Target, a putative prefoldin subunit 6 from leotiomyceta (possibly one domain of the protein): MEKTQQINNLSEDYQTIQRDLQSTIQSRQQLESQLQENKEIQREFANLANDANIYKMVGPVLLKQEKSEAVVAVDARVEFINNEIKKVEDKIKELSSKSEAIRVQIPA

Starting binder, a nanobody of 116 residues: EVQLVESGGGLVQAGGSLGLSCSASGLTLSKRANGWYRQAPGKQREFVARIYSNGLILYADTVKGRFTISRDNAKNTVYLQMNSLKPEDTAVYYCSSREPGKPTYWGQGTLVTVSS

Modelled complex:
């Protein structure tokens, strides 16, 4: 493979990684927004009476939720989102390292 | 520009029904907590119903079993179906939209009058 073709292949790989990195950063921002909303729900529900009128929409049907069940569900959602953020942060580190490794191989 | 526009208010007899809607522009309702509040003359604005971005719904005790909040994400619209209306439900109804760390947006309000 000629030197010029190697450089073109590296440039294409770099561009692909940059697109993936940007998409992954956007995913992290969306997950962080979801996390903050669910944390606010946790704080609000901590102050509710046990007989508060909490419902969940499942398709066209409203299902009554006991406060304790709703709290467990929101807590589980927060834990799930935190784990997803950790996975996305690891992906960002991986893509950033690959991007830098390729960048230093491409002449200016 | 962010705008919340309520509609559907009017005069209705006690025991009747009325549907309110709140259309949003400049923000995406599905990513926020959206609610209905009301204010009767001489009283403080009070909570009616809220739908959260995760789909959970909270109702005030005074409206449980009579009012239903819903959201149509495709139309970027939040609804309040009000059944079994009482004169005590007479108020200006406001739509709200909020997310953590940002200001709450409010609509201009729509008047609901329930005559006995």
């Amino acid at each position: 493979m000629e030197k010029t073709q190697q450089i073109n292949n590296l440039s294409e790989d770099y561009q692909t990684i940059q697109r993936d990195l940007q998409s992954t950063i956007q995913s992290r921002q969306q997950l962080e927004s979801q996390l903050q909303e669910n944390k606010e729900i946790q704080r609000e529900f901590a102050n509710l009476a046990n007989d508060a009128n909490i419902y969940k929409m499942v398709g066209p049907v409203l299902l009554k939720q006991e406060k304790s069940e709703a709290v467990v569900a929101v807590d589980a959602r927060v834990e799930f989102i935190n784990n997803e953020i950790k996975k996305v942060e690891d992906k960002i580190k991986e893509l950033s390292s690959k991007s830098e490794a390729i960048r230093v191989q491409i002449p200016a | 520009e962010v705008q919340l526009v309520e509609s559907g208010g009017g005069l209705v007899q006690a025991g009747g029904s009325l549907g309110l809607s709140c259309s949003a522009s400049g923000l995406t309702l599905s990513k926020r907590a959206n609610g209905w509040y009301r204010q009767a003359p001489g009283k403080q604005r009070e909570f009616v119903a809220r739908i959260y971005s995760n789909g959970l719904i909270l109702y005030a005790d005074t409206v449980k079993g009579r009012f239903t909040i819903s959201r149509d994400n495709a139309k970027n619209t939040v609804y309040l179906q009000m059944n079994s209306l009482k004169p005590e439900d007479t108020a200006v109804y406001y739509c709200s939209s909020r997310e953590p760390g940002k200001p709450t947006y409010w609509g201009q309000g729509t008047l609901v009058t329930v005559s006995s």

The site comprised a helical stretch of the target, presenting the acidic E37, E40 and E44 beside the hydrophobic I41 and F45, and a neighboring strand bearing Y55 and K56. In the starting design, the binder's CDR2 lay against both, with I57 pairing backbone to backbone with target Y55, while R98 and P100 of CDR3 met the helix. Numbering is sequential along each chain and follows no antibody scheme. All structures and effects described here were computed, and none was confirmed by experiment.

Y52→H, in CDR2, was predicted to diminish binding sharply relative to the starting design. The tyrosine had rested against target I41, E44 and F45 and hydrogen-bonded to E44. With histidine, the complex could not be modelled reliably, so no new contacts could be assigned. A smaller, more polar ring probably covered this partly hydrophobic surface poorly.

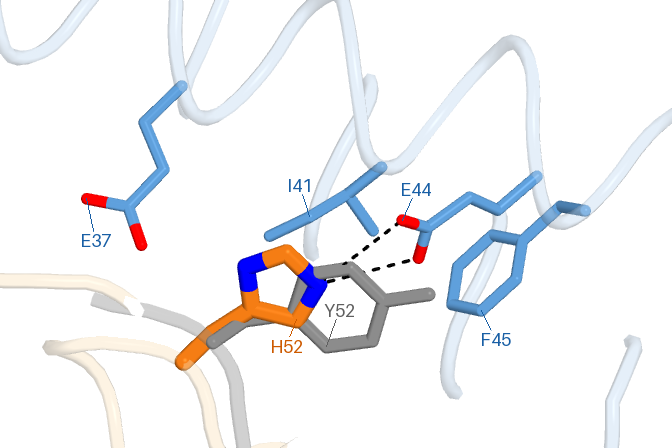
Y52→H near target E37, I41, E44 and F45, with the old side chain gray, the new one orange and the target's residues blue. The close-ups each come from a single predicted structure, whose polar contacts are dashed; some don't hold up in repeat predictions, and the text doesn't count them.

For Y52→I + Y59→L, predicted affinity was also far lower, and the binder's placement was uncertain. Both CDR2 tyrosines were replaced by aliphatic residues, removing one ring from the target helix and another from target Y55. Hydrophobicity alone may not substitute for a flat aromatic surface, although the two mutations could not be judged separately.

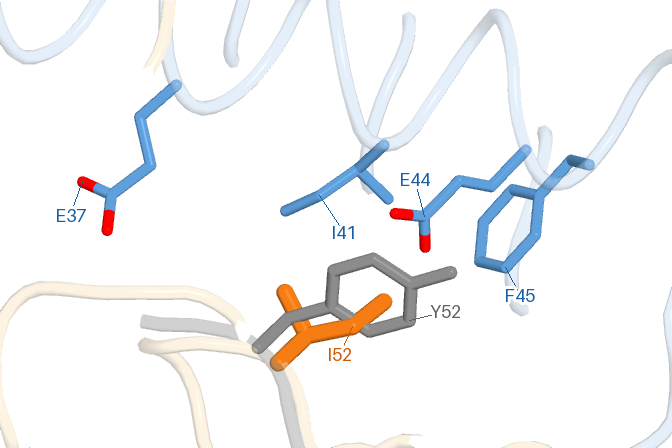
Y52→I beside target E37, I41, E44 and F45.

The variant Y52→K + L56→A was predicted to bind much more weakly and gave no dependable arrangement of the two chains. Lysine might seem suited to nearby glutamates, but it lacks the ring that had covered target I41 and F45. Alanine also removed most of the CDR2 leucine that had touched target F45 and K56. Either loss could have been responsible, and the starting design was retained.

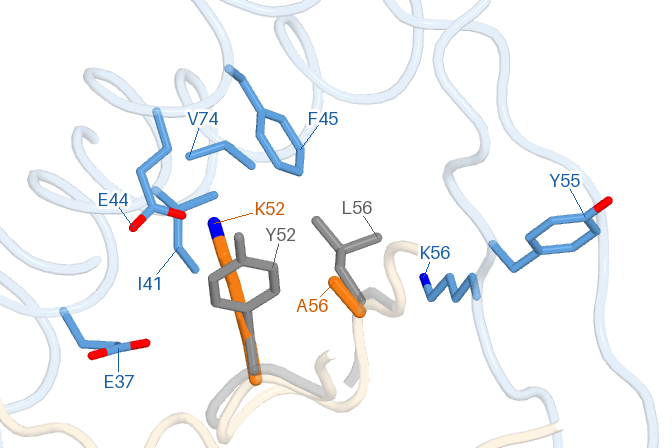
Y52→K + L56→A laid onto the earlier design's pose, with target E37, I41, E44, F45, Y55, K56 and V74.

S53→A + L56→W, both in CDR2, was predicted to boost binding and became the best design so far. Where leucine had reached only target F45 and K56, tryptophan also met I41, I54, Y55, Q65, A70, A73 and V74, spanning helices and strands. Binder S53 had only grazed target E37, whereas A53 formed a backbone hydrogen bond to it, as did binder N54. Binder R98 lost its salt bridge to target E44 but kept the one to E40. Burial of the large indole in a mostly hydrophobic pocket was a plausible source of the gain, but neither mutation was tested alone.

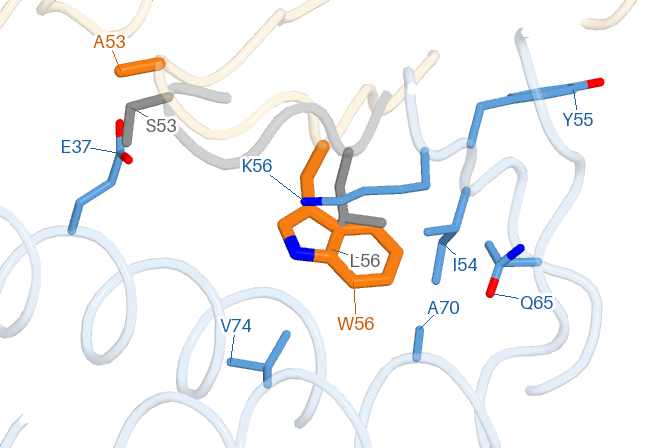
L56→W + S53→A among target E37, I54, Y55, K56, Q65, A70 and V74.

I57→F left predicted affinity essentially unchanged and was not carried forward. This CDR2 position kept its backbone pairing with target Y55 and its packing against Y55 and M57, and the ring additionally reached L62. Contacts shifted elsewhere, with binder W56 losing touch with target I41. The pairing does not require a particular side chain, which may explain the tolerance.

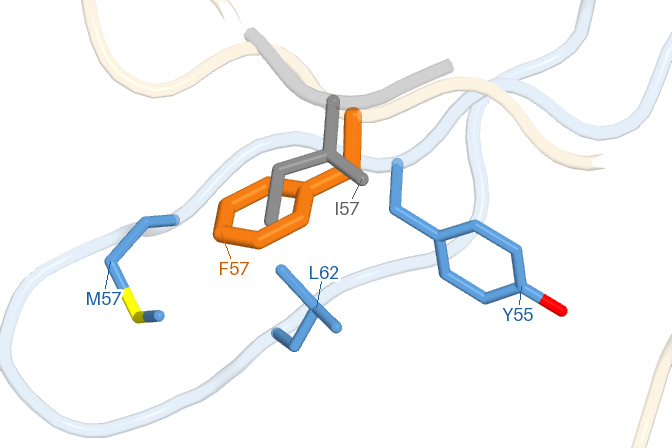
I57→F next to target Y55, M57 and L62.

Predicted affinity was lower for A33→Y + R98→H. In CDR1, alanine had scarcely reached target E37, whereas tyrosine hydrogen-bonded to the E37 backbone and to E40, against which it also packed. In CDR3, histidine replaced the salt bridge to target E40 with a hydrogen bond. Binder Y52 and N54 also lost contacts with target E37. The lost charge pair, crowding by the new ring, or both may have outweighed the added bonds.

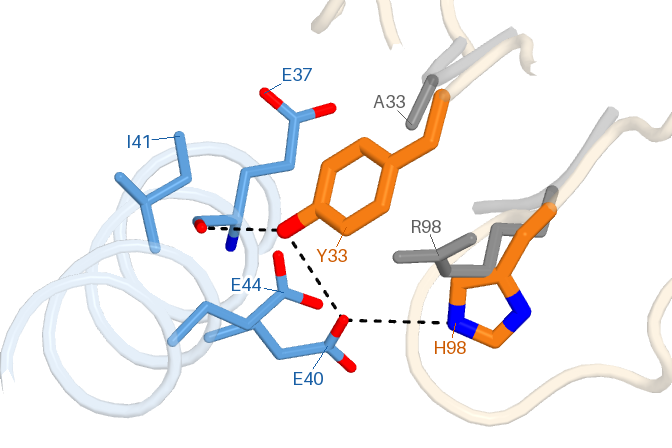
A33→Y + R98→H facing target E37, E40, I41 and E44.

A33→G + N54→D was predicted to diminish binding. Glycine made no persistent contact with the target. In CDR2, aspartate kept the backbone hydrogen bond to target K56 but lost asparagine's bonds to E37 and N38, and it placed a negative charge close to E37. Repulsion was a likely contributor, though the effect of the glycine was not isolated.

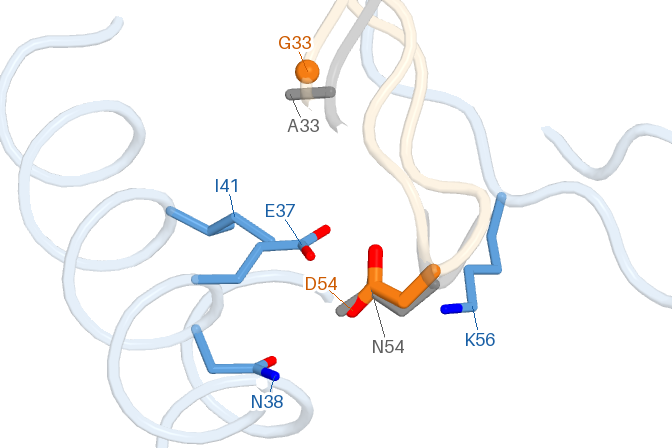
N54→D + A33→G with target E37, N38, I41 and K56.

With N54→S, the binder was predicted to bind more tightly, and this variant became the best design so far. Serine retained the backbone hydrogen bond to target E37 while giving up those to N38 and K56. Around it, binder I51 came to rest on target M57, and binder Y52 shifted its hydrogen bond from target E44 to E40, which it now also packed against. A small, uncharged side chain may have let the loop settle more favorably beside the acidic helix.

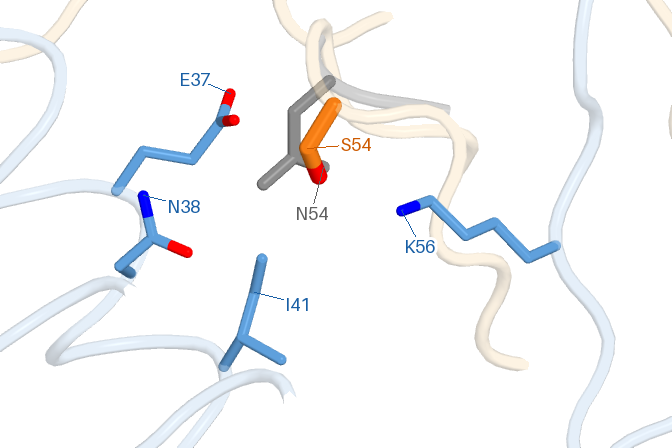
N54→S near target E37, N38, I41 and K56.

Y52→F lowered predicted affinity. Phenylalanine preserved the packing against target E37, E40 and I41, but without a hydroxyl it could not hydrogen-bond to E40. That bond therefore appeared useful in this setting. Unlike the earlier replacements at this position, however, the six-membered ring still allowed the complex to be modelled.

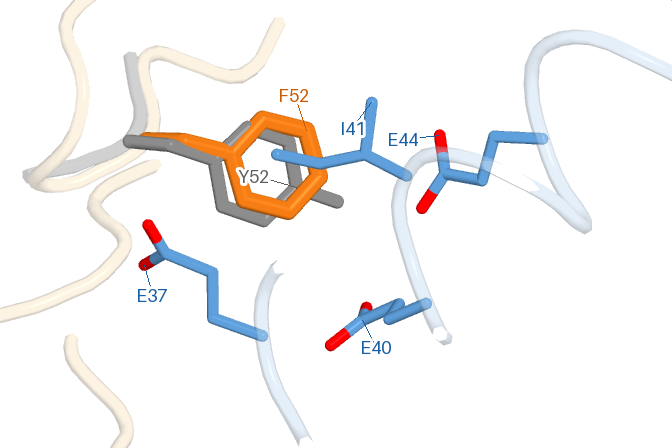
Y52→F against target E37, E40, I41 and E44.

The variant R98→N was predicted to bind more weakly than the best design so far. The short, neutral asparagine no longer held on to the target, so the salt bridge from CDR3 to target E40 disappeared. Binder Y52 lost its own hydrogen bond and packing with E40 as well. Together with the earlier histidine variant, this suggested that arginine's reach and positive charge helped secure this end of the interface.

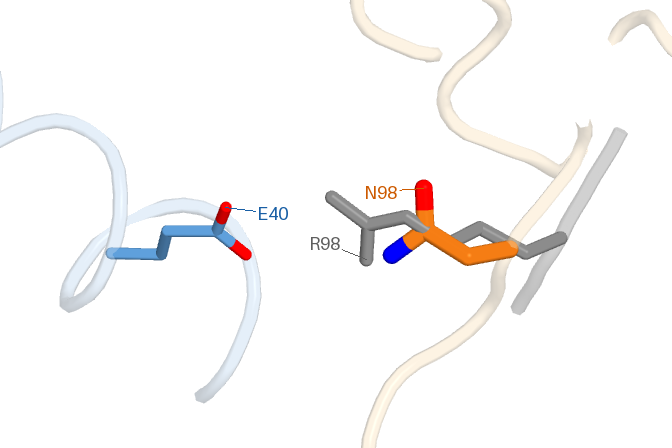
R98→N opposite target E40.

For A33→I + Y52→F, predicted affinity was higher, and the pair was carried forward in the best design so far. F52 again packed against target E37, E40 and I41 without the hydrogen bond, while I33 only brushed E37 and E40. Because Y52→F alone had been unfavorable in the same parent, the isoleucine made the difference, at least in the presence of F52. Its sparse target contacts did not explain why. It may have supported neighboring binder side chains, and it was not tested alongside Y52.

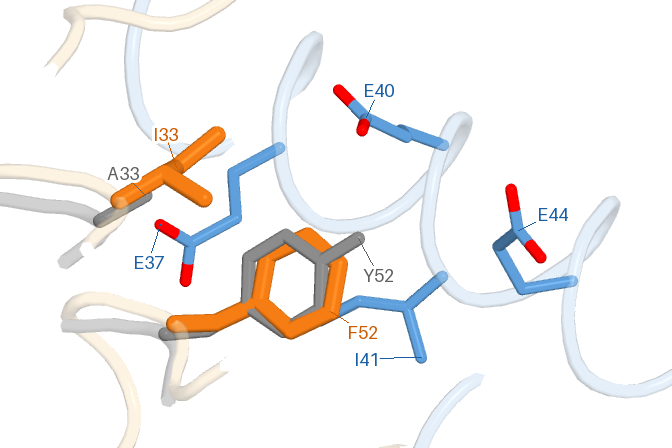
Y52→F + A33→I beside target E37, E40, I41 and E44.

W56→Y had no clear effect on predicted binding, and tryptophan was kept. Tyrosine maintained contact with target I41, F45, I54, K56 and V74 but fell short of Q65, A70 and A73. An aromatic ring in the core of the pocket thus seemed sufficient, with the outer contacts adding little.

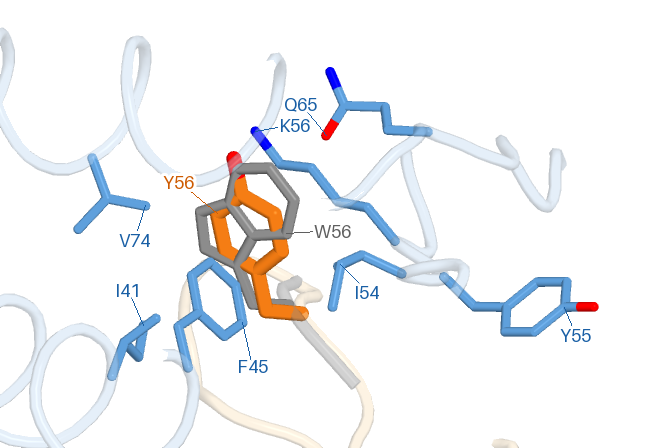
W56→Y among target I41, F45, I54, Y55, K56, Q65 and V74.

I57→W + L58→R, at adjacent CDR2 positions, was predicted to diminish binding. Tryptophan preserved the pairing with target Y55 and extended onto M57 and L62. Arginine formed a salt bridge with target E44 and touched L48, but gave up leucine's contact with F45. Binder I51 also left target M57, F52 left target E40, and S54 lost a hydrogen bond to target E37. The larger side chains may have displaced the loop, although their individual contributions were unresolved.

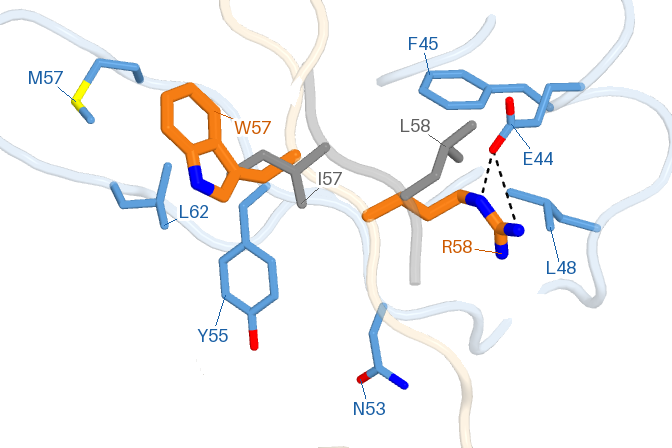
I57→W + L58→R with target E44, F45, L48, N53, Y55, M57 and L62.

Predicted affinity was lower with L58→M. Methionine touched target E44 and F45 just as leucine had, and the only loss was the packing of binder F52 against target E40. The contacts explained little here, but a compact, branched side chain may have fitted better than a longer, flexible one.

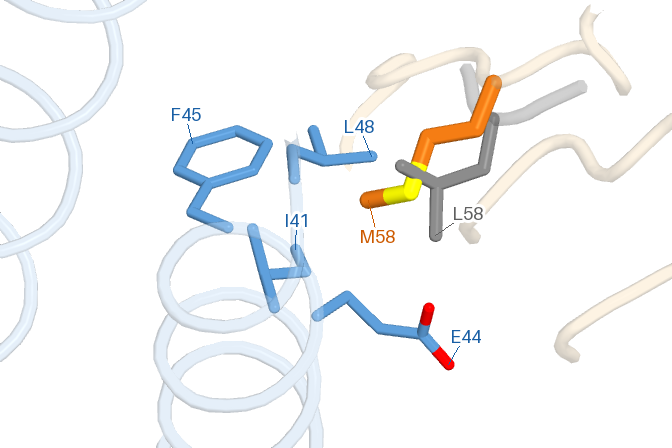
L58→M near target I41, E44, F45 and L48.

The variant I33→F was predicted to bind far more weakly. Phenylalanine packed against target E37 and E40, which isoleucine had only skimmed. Meanwhile, binder F52 lost both of those residues and moved onto target E44, and binder I51 lost target M57. The new ring seemed to compete with F52 for the same surface, consistent with the disturbance of position 52 in the variant carrying Y33.

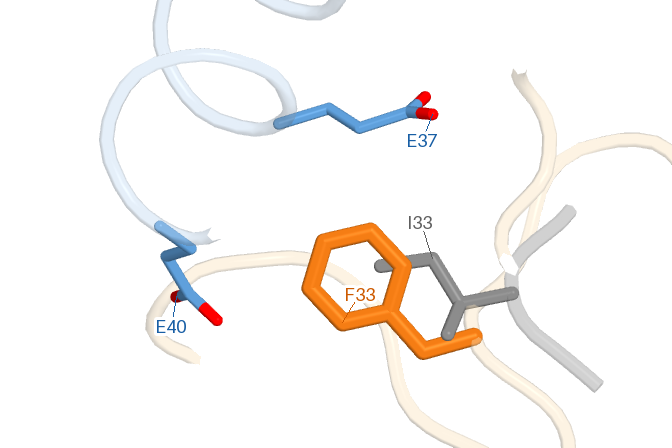
I33→F facing target E37 and E40.

R50→Y, in CDR2, was predicted to bind about as tightly as the best design so far and was not adopted. Packing against target E44 replaced the salt bridge to it. Binder L58 gained contacts with target L48 and I54, while binder I51 and framework S70 lost target M57. These changes may have offset one another, and the charge pair with E44 appeared replaceable.

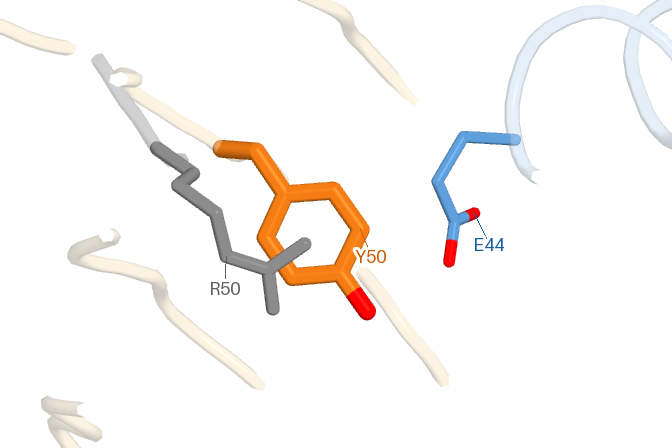
R50→Y beside target E44.

The best design overall carried A33→I + Y52→F + S53→A + N54→S + L56→W. Its predicted affinity was far higher than that of the starting design, and its interface was modelled with moderate confidence.

Final sequence: EVQLVESGGGLVQAGGSLGLSCSASGLTLSKRINGWYRQAPGKQREFVARIFASGWILYADTVKGRFTISRDNAKNTVYLQMNSLKPEDTAVYYCSSREPGKPTYWGQGTLVTVSS

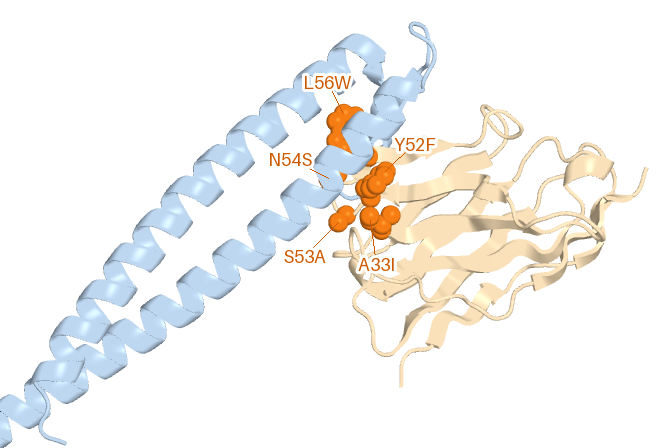
The whole final complex, with the target pale blue, the binder pale orange and the side chains that differ from the start as orange spheres.

Overall, the predictions favored an interface carried by CDR2, with a large aromatic residue, tryptophan or tyrosine, at binder position 56 in the pocket lined by target I41, F45, I54 and V74. Position 52 called for a six-membered aromatic ring over target I41, with phenylalanine preferred only when accompanied by isoleucine at 33. Small, uncharged residues at 53 and 54 suited the approach to target E37, leucine at 58 suited target F45, and arginine at 98 supplied the charge for target E40. Position 57 paired with the target strand through its backbone and accepted isoleucine or phenylalanine, while position 50 accepted arginine or tyrosine. The predictions argued against histidine at 52, an aromatic ring at 33, methionine at 58 and loss of the arginine at 98. Less certainly, since they appeared only in combinations, they also disfavored isoleucine or lysine at 52, an acidic residue at 54 and enlarging positions 57 and 58 together.